Researcher: The target is an LptE family protein from unclassified Flavobacteriales, and the binder is a nanobody, numbered sequentially along the chain.

Target sequence: MKKFLYIPLILILSSCGFYTFSGASINADIKNIKIGYFINEAENFKANLDRDITQKLTDFIIEQTDLSVNSNNYEIEINGKIISYDISPISISSNDFANQNRLSISVNVDFKNYINEKENYNQNFTRYVDYKSDQNLEEIESELTDQILEEICVDIFNKTFVNW

Starting nanobody, our first baseline: EVQLVESGGGLVQPGGSLRLSCAASGSDERFQIFAWYRQAPGKGRELVAGILQDGNTHYADSVKGRFTISRDNAKNTLYLQMNSLRPEDTAVYYCAFQDFSFGRKGGTVYWGQGTLVTVSS

Computed backbone of the complex, before any changes:
């Protein structure tokens, strides 16, 4: 019963056009975005990371905004590079763990807003996942990298488009 | 299910201070945007302060320098420290969390039940 009482309140707020963070942050003069293909500069290398992050970011932006992707006419531009793909053992001092590994991916993103240069940034984004060392990485790597890249894309989106 | 519970509201005199808390339960790793909103009687809900997962903050002009938003990831709790309170700060204060997920347009916004702050002599 209490859950149903909140639904009408939320609908009333929605009808006032009260979509505060992402929808309100995109300047009406910004209609097109250029998304550069991510350059893979990591020493350790998983095939297709560059394609995968480029596609995931593009798909996410198209899904979450009304922007059009246009390399020839744009008000804002994202260029990125994969700067590390690292698998490291994690030191374990607890009886609760066997050894674990950490898969970490870092990217650098250069964002330009040609309408409002105050919003320009260059920033690194890093996410990781821990997995047991006795797991076969070849069997789980695609799932782990998929998760990490999604988290990175959400971080990039929030940094880029959440302008209060 | 995500649930947000605000606390810390009450009656305070002008110039006083209050600290609001918002405890979140459920999947916390989905949330990237954290905010406090307020709604005065007969008015619409307005943004008071926001904080991103990377710690970047934003404040409404009416509260800059008086209010501080913060979060404690270990406790999964959002805070609003309100200093130098004025009668015009009287409102119901709501915490809000937003996540964006692949396969769903518009992101999901979760709201708390609200906590009343009254600033009156």
């Amino acid at each position: 019963m209490k859950k149903f009482l909140y639904i009408p309140l939320i609908l009333i707020l929605s009808s006032c056009g009260f979509y505060t963070f992402s929808g309100a942050s995109i300047n009406a003069d910004i209609k097109n975005i250029k998304i550069g293909y991510f350059i893979n500069e990591a020493e350790n290398f998983k095939a297709n990371l560059d394609r995968d992050i480029t596609q995931k970011l593009t798909d996410f932006i198209i899904e979450q905004t009304d922007l059009s992707v246009n390399s020839n006419n744009y008000e804002i531009e994202i260029n990125g590079k994969i700067i590390s793909y690292d698998i490291s053992p994690i030191s374990i001092s607890s009886n609760d763990f066997a050894n674990q590994n950490r898969l970490s991916i870092s990217v650098n993103v250069d964002f330009k807003n040609y309408i409002n240069e105050k919003e320009n940034y260059n920033q690194n984004f890093t996410r990781y996942v821990d997995y047991k060392s006795d797991q076969n990485l070849e069997e789980i790597e695609s799932e782990l990298t998929d998760q990490i890249l999604e988290e990175i894309c959400v971080d990039i989106f929030n940094k880029t488009f959440v302008n209060w | 299910e995500v649930q947000l519970v605000e606390s810390g509201g009450g009656l305070v005199q002008p110039g006083g201070s209050l600290r609001l808390s918002c405890a979140a339960s459920g999947s916390d790793e989905r949330f990237q945007i954290f905010a406090w909103y307020r709604q005065a009687p007969g008015k619409g809900r307005e943004l008071v302060a926001g904080i991103l997962q990377d710690g970047n903050t934003h404040y409404a002009d009416s509260v800059k320098g008086r209010f501080t938003i913060s979060r404690d990831n270990a406790k999964n709790t959002l805070y609003l420290q309100m200093n130098s309170l004025r009668p015009e700060d009287t409102a119901v204060y709501y915490c809000a969390f937003q996540d964006f997920s692949f396969g769903r347009k518009g992101g999901t916004v979760y709201w708390g039940q609200g906590t009343l702050v009254t600033v009156s002599s």

Everything said here about structure or binding comes from computed predictions; none of it has been measured. The first mutation is Q98Y, in CDR3, where the binder's Gln98 packs against the target's Phe21. Does Q98Y disrupt the binder's association with the target?

Modeller: Yes, association is predicted to be disrupted, so the baseline stays as it is. The model settles on no reliable pose for Tyr98, so its contacts can't be read. Tyrosine is much bulkier than glutamine, and may simply not fit beside Phe21.

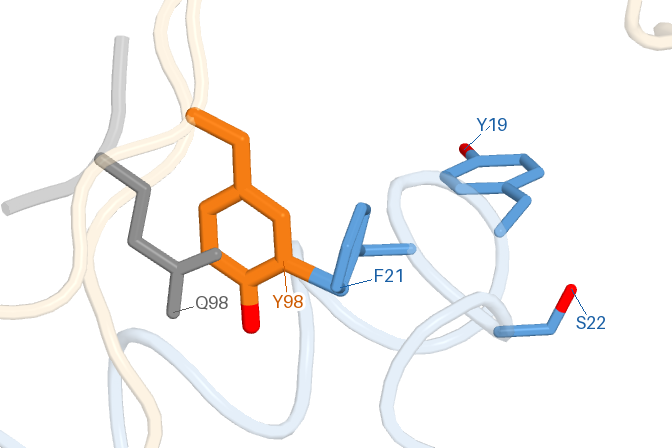
Close-up of Q98Y, with the old side chain in gray, the new one in orange and the target's Tyr19, Phe21 and Ser22 in blue. Here and below, any dashes link polar atoms that lie close in one sampled model; only those that persist from model to model count as bonds in the text.

Researcher: Next is K105H, also in CDR3. Lys105 only grazes the target's Glu63, Gln64 and Asp66. If K105H went into the binder, would the complex with the target be more or less stable?

Modeller: Less stable, by prediction, and the baseline is unchanged. His105 has no dependable pose either. Two of those three neighbours are acidic, so a likely reason is the loss of lysine's full positive charge.

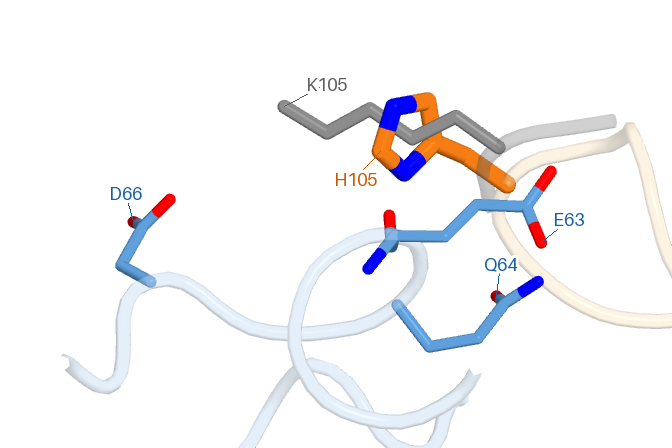
Close-up of K105H beside the target's Glu63, Gln64 and Asp66.

Researcher: Now a double mutant, F100R with F102Y. In CDR3, Phe100 packs on the target's Ser22, Phe60, Gln64 and Phe157, while Phe102 packs on Lys56, Phe60, Glu150 and Cys153. Would the pair hurt how this binder sticks to the target?

Modeller: Yes, it's predicted to hurt, and we keep the baseline. Neither new side chain can be placed with confidence. Arginine brings charge to a largely aromatic contact, which probably doesn't help, but the pair can't be separated here.

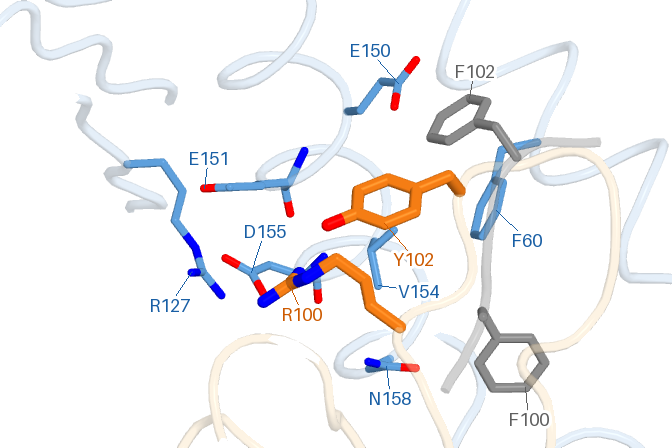
Close-up of F100R and F102Y, laid onto the earlier design's pose, with the target's Phe60, Arg127, Glu150, Glu151, Val154, Asp155 and Asn158.

Researcher: Another pair: D54N in CDR2 and G103V in CDR3. Asp54 lightly touches the target's Gln123 and Lys159, and Gly103 makes a backbone hydrogen bond to Glu63. Does this mutant cost us anything in binding to the target?

Modeller: Yes, binding is predicted to be lost, so neither mutation is kept. Again there is no trustworthy pose to read. Asn54 gives up a negative charge near Lys159, and Val103 adds bulk where there was none; either could matter.

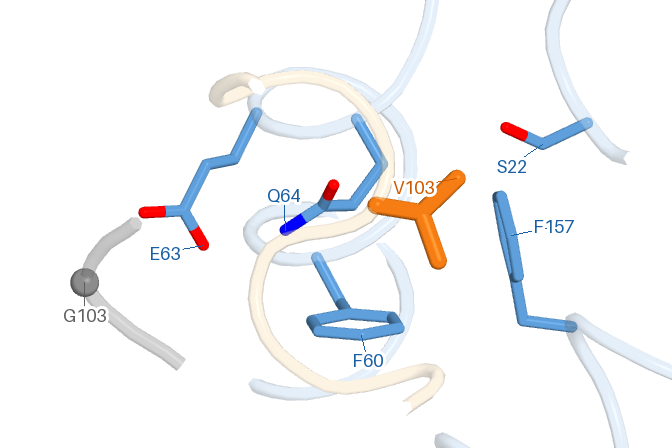
Close-up of G103V, laid onto the earlier design's pose, with the target's Ser22, Phe60, Glu63, Gln64 and Phe157.

Researcher: Back to position 98, where Gln98 packs on the target's Phe21. Does Q98I strengthen how the binder holds onto the target?

Modeller: Yes, it is predicted to strengthen binding, and Q98I joins the baseline. Ile98 still packs on Phe21. Around it, the binder's Phe100 gains contact with Phe21 and Arg45 with Tyr19, while Ala35 and Tyr37 let go of Phe21. A compact, wholly apolar side chain probably suits Phe21 better than a polar amide or a bulky tyrosine.

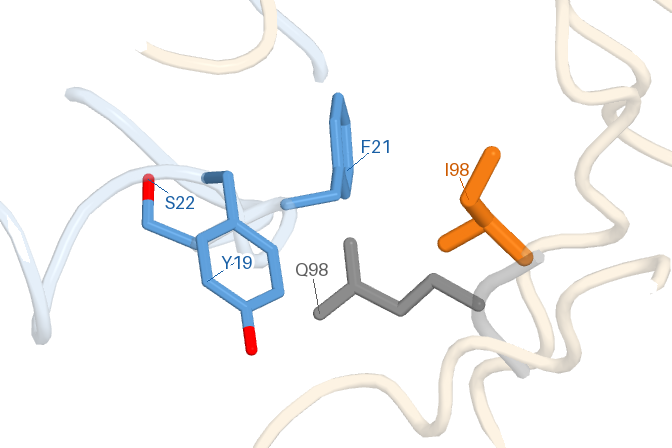
Close-up of Q98I beside the target's Tyr19, Phe21 and Ser22.

Researcher: I wonder if you could help me understand the effect of D54I plus V109E on how well the binder recognises the target. Asp54, in CDR2, now hydrogen-bonds to the target's Gln123; Val109, late in CDR3, packs on Phe21.

Modeller: Recognition is predicted to improve, and both mutations enter the baseline. Ile54 packs on Phe125, Asp155 and Lys159. Glu109 packs on Thr20 and Phe21, and its side chain hydrogen-bonds to Phe21's backbone. The binder's Leu52 also gains Asn158. The added apolar and polar contacts both plausibly help, but nothing here divides the credit.

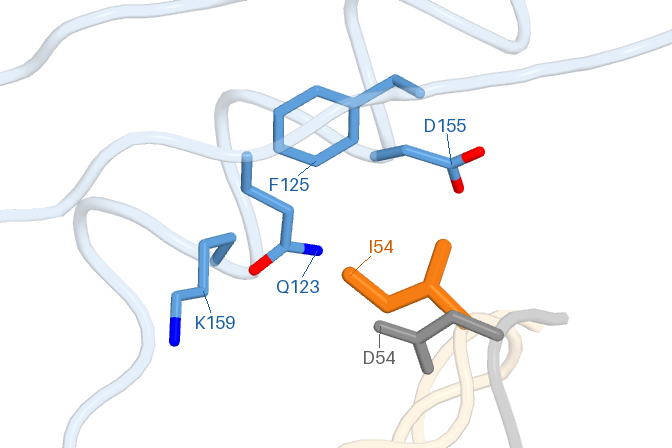
Close-up of D54I beside the target's Gln123, Phe125, Asp155 and Lys159.

Researcher: The next mutant carries F100K and G106D, both in CDR3. In the current baseline Phe100 packs on the target's Gly23 and Phe157, and Gly106 makes a backbone hydrogen bond to Gln64. Does the pair disrupt the binder's association with the target?

Modeller: Yes, the predicted association is disrupted; the baseline stands. Lys100 finds no lasting contact, Asp106 only brushes Gln64, and the pose shifts so that Phe102 loses Lys56, Phe60 and Cys153. Charged lysine is likely a poor stand-in for an aromatic ring against Phe157, though Asp106 may share the blame.

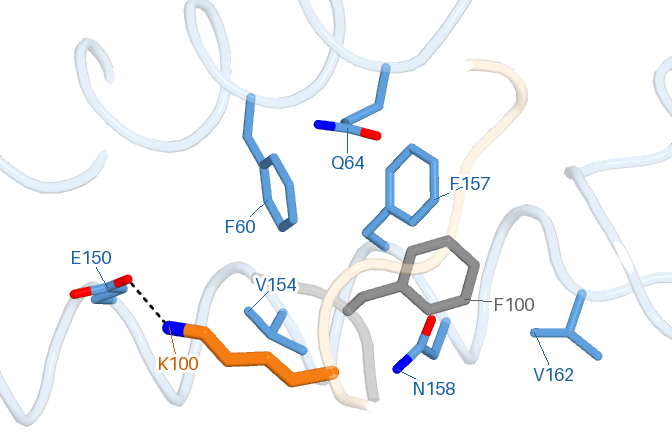
Close-up of F100K with the target's Phe60, Gln64, Glu150, Val154, Phe157, Asn158 and Val162.

Researcher: Now S101M with F102H. In CDR3, Ser101 lightly touches the target's Phe60, Glu63 and Gln64; Phe102 packs on Lys56, Phe60, Glu150, Cys153 and Val154. If both went into the binder, would the complex be more or less stable?

Modeller: Less stable, according to the model, and neither is adopted. Met101 packs on Glu150, Glu151 and Val154, but His102 holds nothing steadily. Lys105 gains Gln64, while Gly103 and Arg104 lose their backbone hydrogen bonds to Glu63. Histidine is smaller and more polar than phenylalanine, which may be why the contacts at 102 vanish.

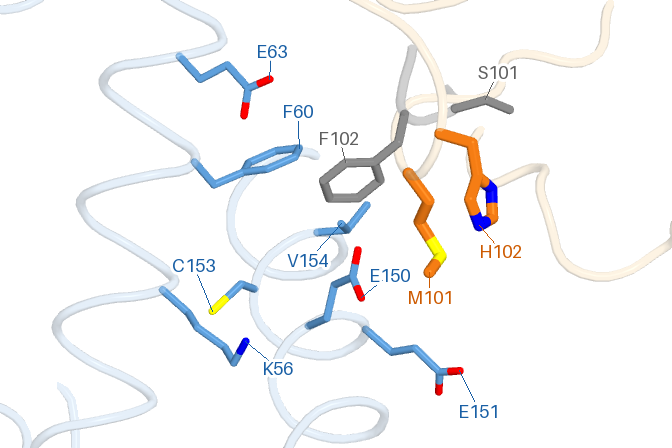
Close-up of S101M and F102H with the target's Lys56, Phe60, Glu63, Glu150, Glu151, Cys153 and Val154.

Researcher: Here is a gentler pair, F100Y and E109D. Phe100 packs on the target's Gly23 and Phe157; Glu109 packs on Thr20 and Phe21 and hydrogen-bonds to Phe21's backbone. Would this hurt how the binder sticks to the target?

Modeller: Yes, it's predicted to hurt, and the baseline holds its place. Yet Tyr100 packs on Phe21, Phe60 and Phe157, Asp109 keeps its hydrogen bond and adds Tyr19, and the binder's Arg30 gains a hydrogen bond to Tyr128's backbone. The contacts don't explain the decline.

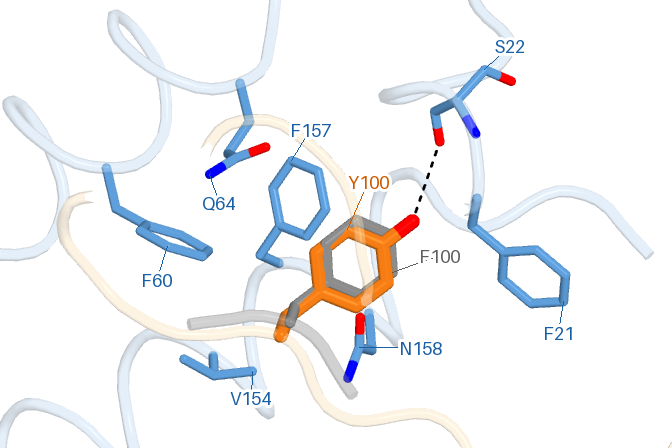
Close-up of F100Y with the target's Phe21, Ser22, Phe60, Gln64, Val154, Phe157 and Asn158.

Researcher: Next, G50P in CDR2 and F102L in CDR3. Gly50 just reaches the target's Trp164, and Phe102 packs on Lys56, Phe60, Glu150, Cys153 and Val154. Does the double mutant cost us anything in binding?

Modeller: Yes, a large predicted loss, so both are dropped. No pose is reliable enough to show new contacts. Proline's rigidity could disturb CDR2, and leucine lacks the aromatic ring; the two effects can't be told apart.

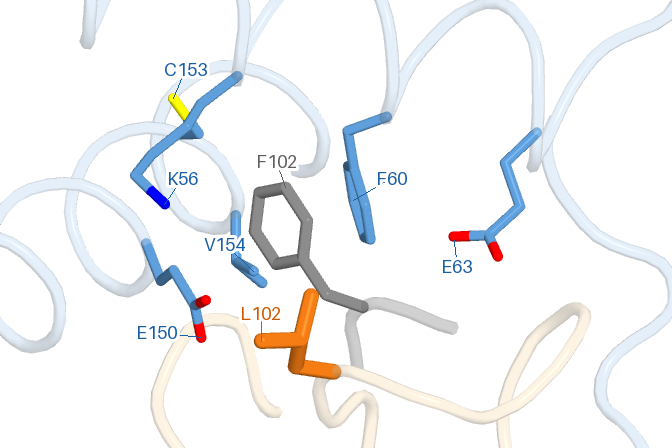
Close-up of F102L, laid onto the earlier design's pose, with the target's Lys56, Phe60, Glu63, Glu150, Cys153 and Val154.

Researcher: And L52K with G106P? Leu52, in CDR2, packs on the target's Asn158 and Trp164, and Gly106, in CDR3, makes its backbone hydrogen bond to Gln64. Does this mutant strengthen how the binder holds on?

Modeller: No, binding is predicted to get much weaker, and the baseline remains. Neither residue has a pose worth trusting. Lysine puts a charge where an apolar side chain met Trp164, and proline stiffens the loop; either may contribute.

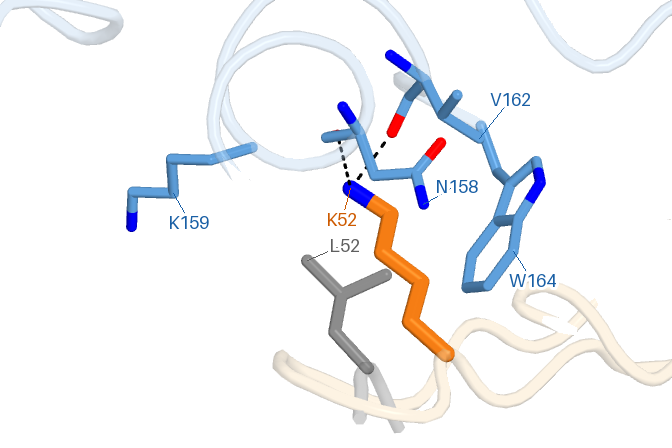
Close-up of L52K with the target's Asn158, Lys159, Val162 and Trp164.

Researcher: Help me understand F100L on its own. Phe100 packs on the target's Gly23 and Phe157. How does the mutation affect recognition?

Modeller: Recognition is predicted to suffer, so Phe100 stays. Leu100 packs on Val154 instead, and Arg30 gains a hydrogen bond to Tyr128's backbone without rescuing the mutant. With no second mutation to confuse matters, the loss traces to this swap, probably because leucine is smaller and has no aromatic ring to set against Phe157.

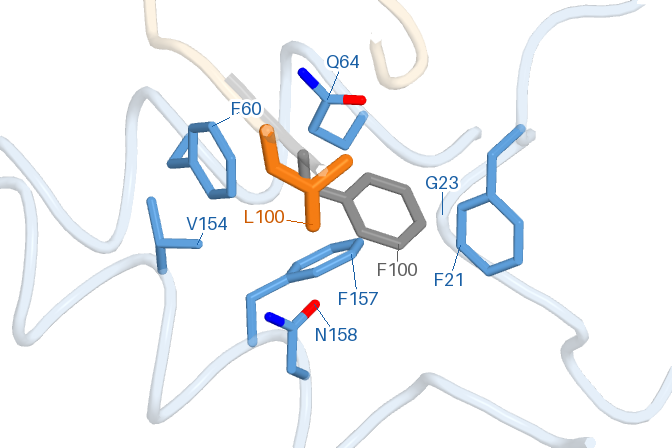
Close-up of F100L with the target's Phe21, Gly23, Phe60, Gln64, Val154, Phe157 and Asn158.

Researcher: Next, R30K in CDR1 and I54Y in CDR2. Arg30 packs on the target's Glu151 and forms a salt bridge with it, despite sitting near the like-charged Arg127. Ile54 packs on Phe125, Asp155 and Lys159. Does this pair disrupt association?

Modeller: Yes, severely, by prediction, and the baseline is kept. Lys30 has no lasting contact, Tyr54 moves to Glu151 and Val154, and the whole pose shifts. Losing the salt bridge is a likely part of it, but Tyr54's bulk could be another.

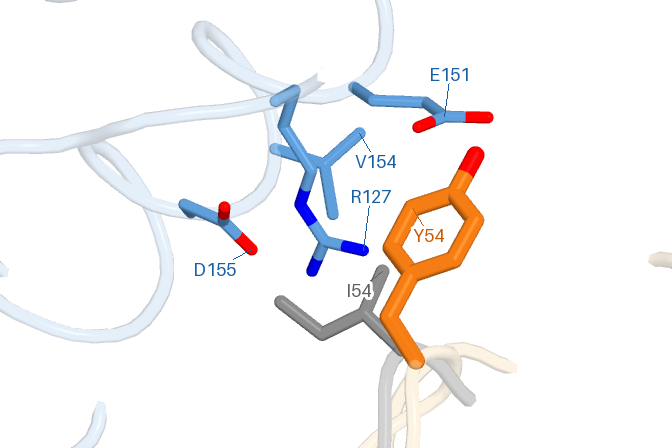
Close-up of I54Y, with the old binder laid onto the new pose, and the target's Arg127, Glu151, Val154 and Asp155.

Researcher: T108P is a single mutation in CDR3. Thr108 has no steady contact with the target. Would the complex be more or less stable with it?

Modeller: Far less stable, the model says, and Thr108 stays. Pro108 has no dependable pose. Lost target contacts can't account for this; proline's restricted backbone may spoil the shape of the loop.

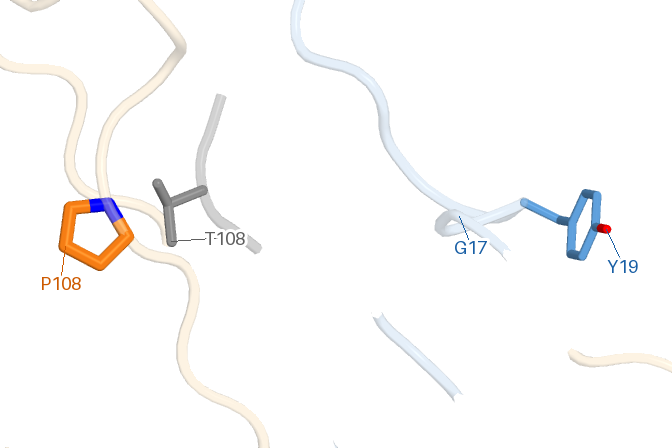
Close-up of T108P with the target's Gly17 and Tyr19.

Researcher: Now Q53S in CDR2 with D99V in CDR3. Gln53 skims the target's Arg127, and Asp99 makes no steady contact. Would they hurt how this binder sticks to the target?

Modeller: No, they should help, by prediction, and both go into the baseline. Ser53 hydrogen-bonds to Arg127, while Val99 still touches nothing steadily. The new hydrogen bond is a plausible reason, but Val99's share remains unknown.

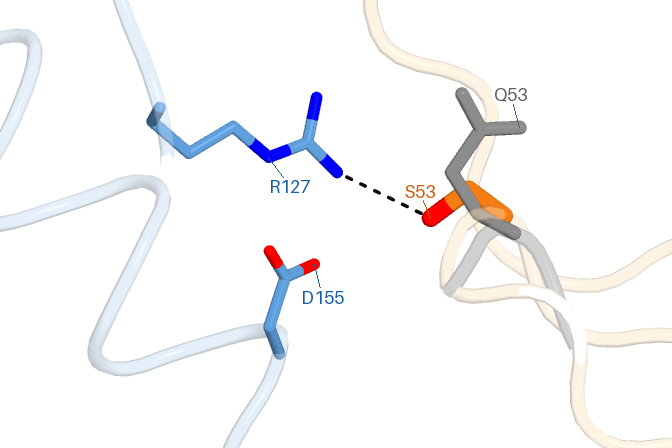
Close-up of Q53S with the target's Arg127 and Asp155.

Researcher: Then I33Q in CDR1 with F102W in CDR3. Ile33 packs on the target's Phe21, Asn158, Val162 and Trp164, and Phe102 on Lys56, Phe60, Glu150, Cys153 and Val154. Does this cost us anything in binding?

Modeller: Yes, some binding is predicted to be lost, and the baseline is untouched. Gln33 hydrogen-bonds to Asn158 and keeps Val162, but leaves Phe21 and Trp164. Trp102 drops Cys153 and gains a hydrogen bond to Glu150's backbone. Polar glutamine is probably less at home among apolar residues, though Trp102 may also play a part.

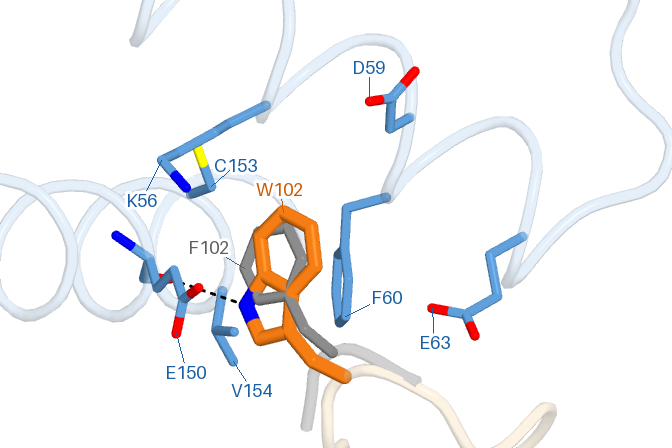
Close-up of F102W with the target's Lys56, Asp59, Phe60, Glu63, Glu150, Cys153 and Val154.

Researcher: Q32F is next, in CDR1, where Gln32 packs on the target's Val154. Does it strengthen how the binder holds onto the target?

Modeller: No, predicted binding stays roughly where it was, and Gln32 is retained. Phe32 merely brushes Asn158. Its neighbour Phe31 picks up Glu151 and Val154, and Arg30 gains a backbone hydrogen bond to Arg127, but Phe100 loses Phe21. Gains and losses may roughly cancel.

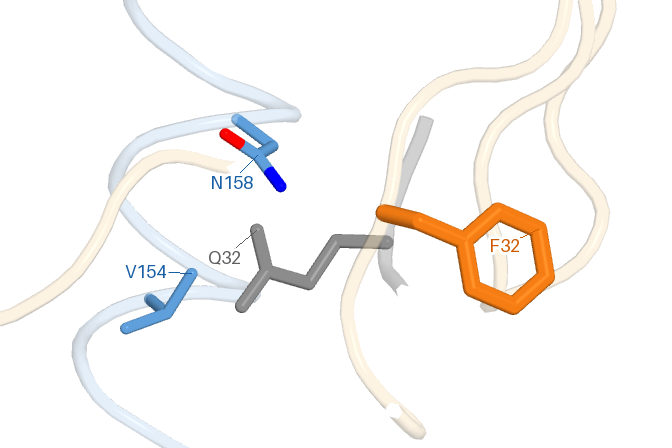
Close-up of Q32F with the target's Val154 and Asn158.

Researcher: And I51L, in CDR2? Ile51 has only slight contact with the target's Trp164. What does the mutation do to recognition?

Modeller: Recognition looks essentially the same in the predictions, so the baseline keeps Ile51. Leu51 touches Trp164 just as lightly. Arg45 and Trp111 gain Tyr19, while Phe100 loses Phe21. Swapping one apolar side chain for another of equal size probably changes little.

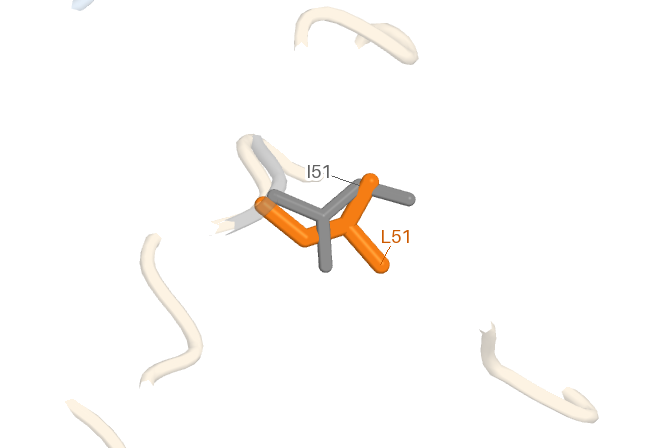
Close-up of I51L, where no target residue is close enough to be drawn.

Researcher: Which design stands as the overall best?

Modeller: The baseline carrying Q98I, D54I, V109E, Q53S and D99V. It is predicted to bind far better than the starting nanobody, with a confident modelled interface.

Best design: EVQLVESGGGLVQPGGSLRLSCAASGSDERFQIFAWYRQAPGKGRELVAGILSIGNTHYADSVKGRFTISRDNAKNTLYLQMNSLRPEDTAVYYCAFIVFSFGRKGGTEYWGQGTLVTVSS

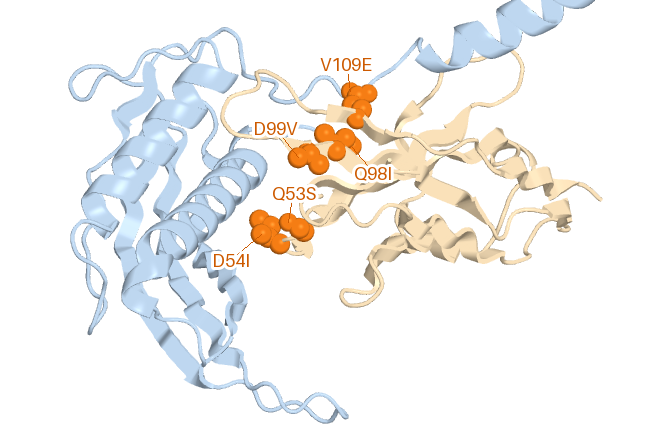
The whole complex, with the target in pale blue, the binder in pale orange and the side chains that differ from the start as orange spheres.

Researcher: So what does this target want from a binder?

Modeller: The predictions favor apolar side chains over its exposed aromatics. Position 98 wants something compact and apolar against Phe21: isoleucine beats glutamine, and tyrosine does worse. Position 100 wants phenylalanine, near Phe21, Phe60 and Phe157; leucine alone is worse, and arginine, lysine and tyrosine fare badly in pairs. Phenylalanine also looks best at 102, against Phe60, Cys153 and Val154, though every replacement there came with another mutation. Ile33 and Leu52 face Trp164, and polar or charged substitutes look risky, again on paired evidence.

Polar groups help where they have a partner: Arg30 with Glu151, Ser53 with Arg127, and Glu109 with Phe21's backbone. Ile54 suits the patch around Phe125 and Asp155. The gains at 54 and 109 came together, as did those at 53 and 99, so their separate worth is open.

Finally, protect the CDR3 loop, whose backbone at 103, 104 and 106 hydrogen-bonds to Glu63 and Gln64. Avoid proline at 108, and be wary of it at 50 and 106. Keep Lys105 rather than histidine. Positions 32 and 51 tolerate the swaps tried, so they offer little to gain from those.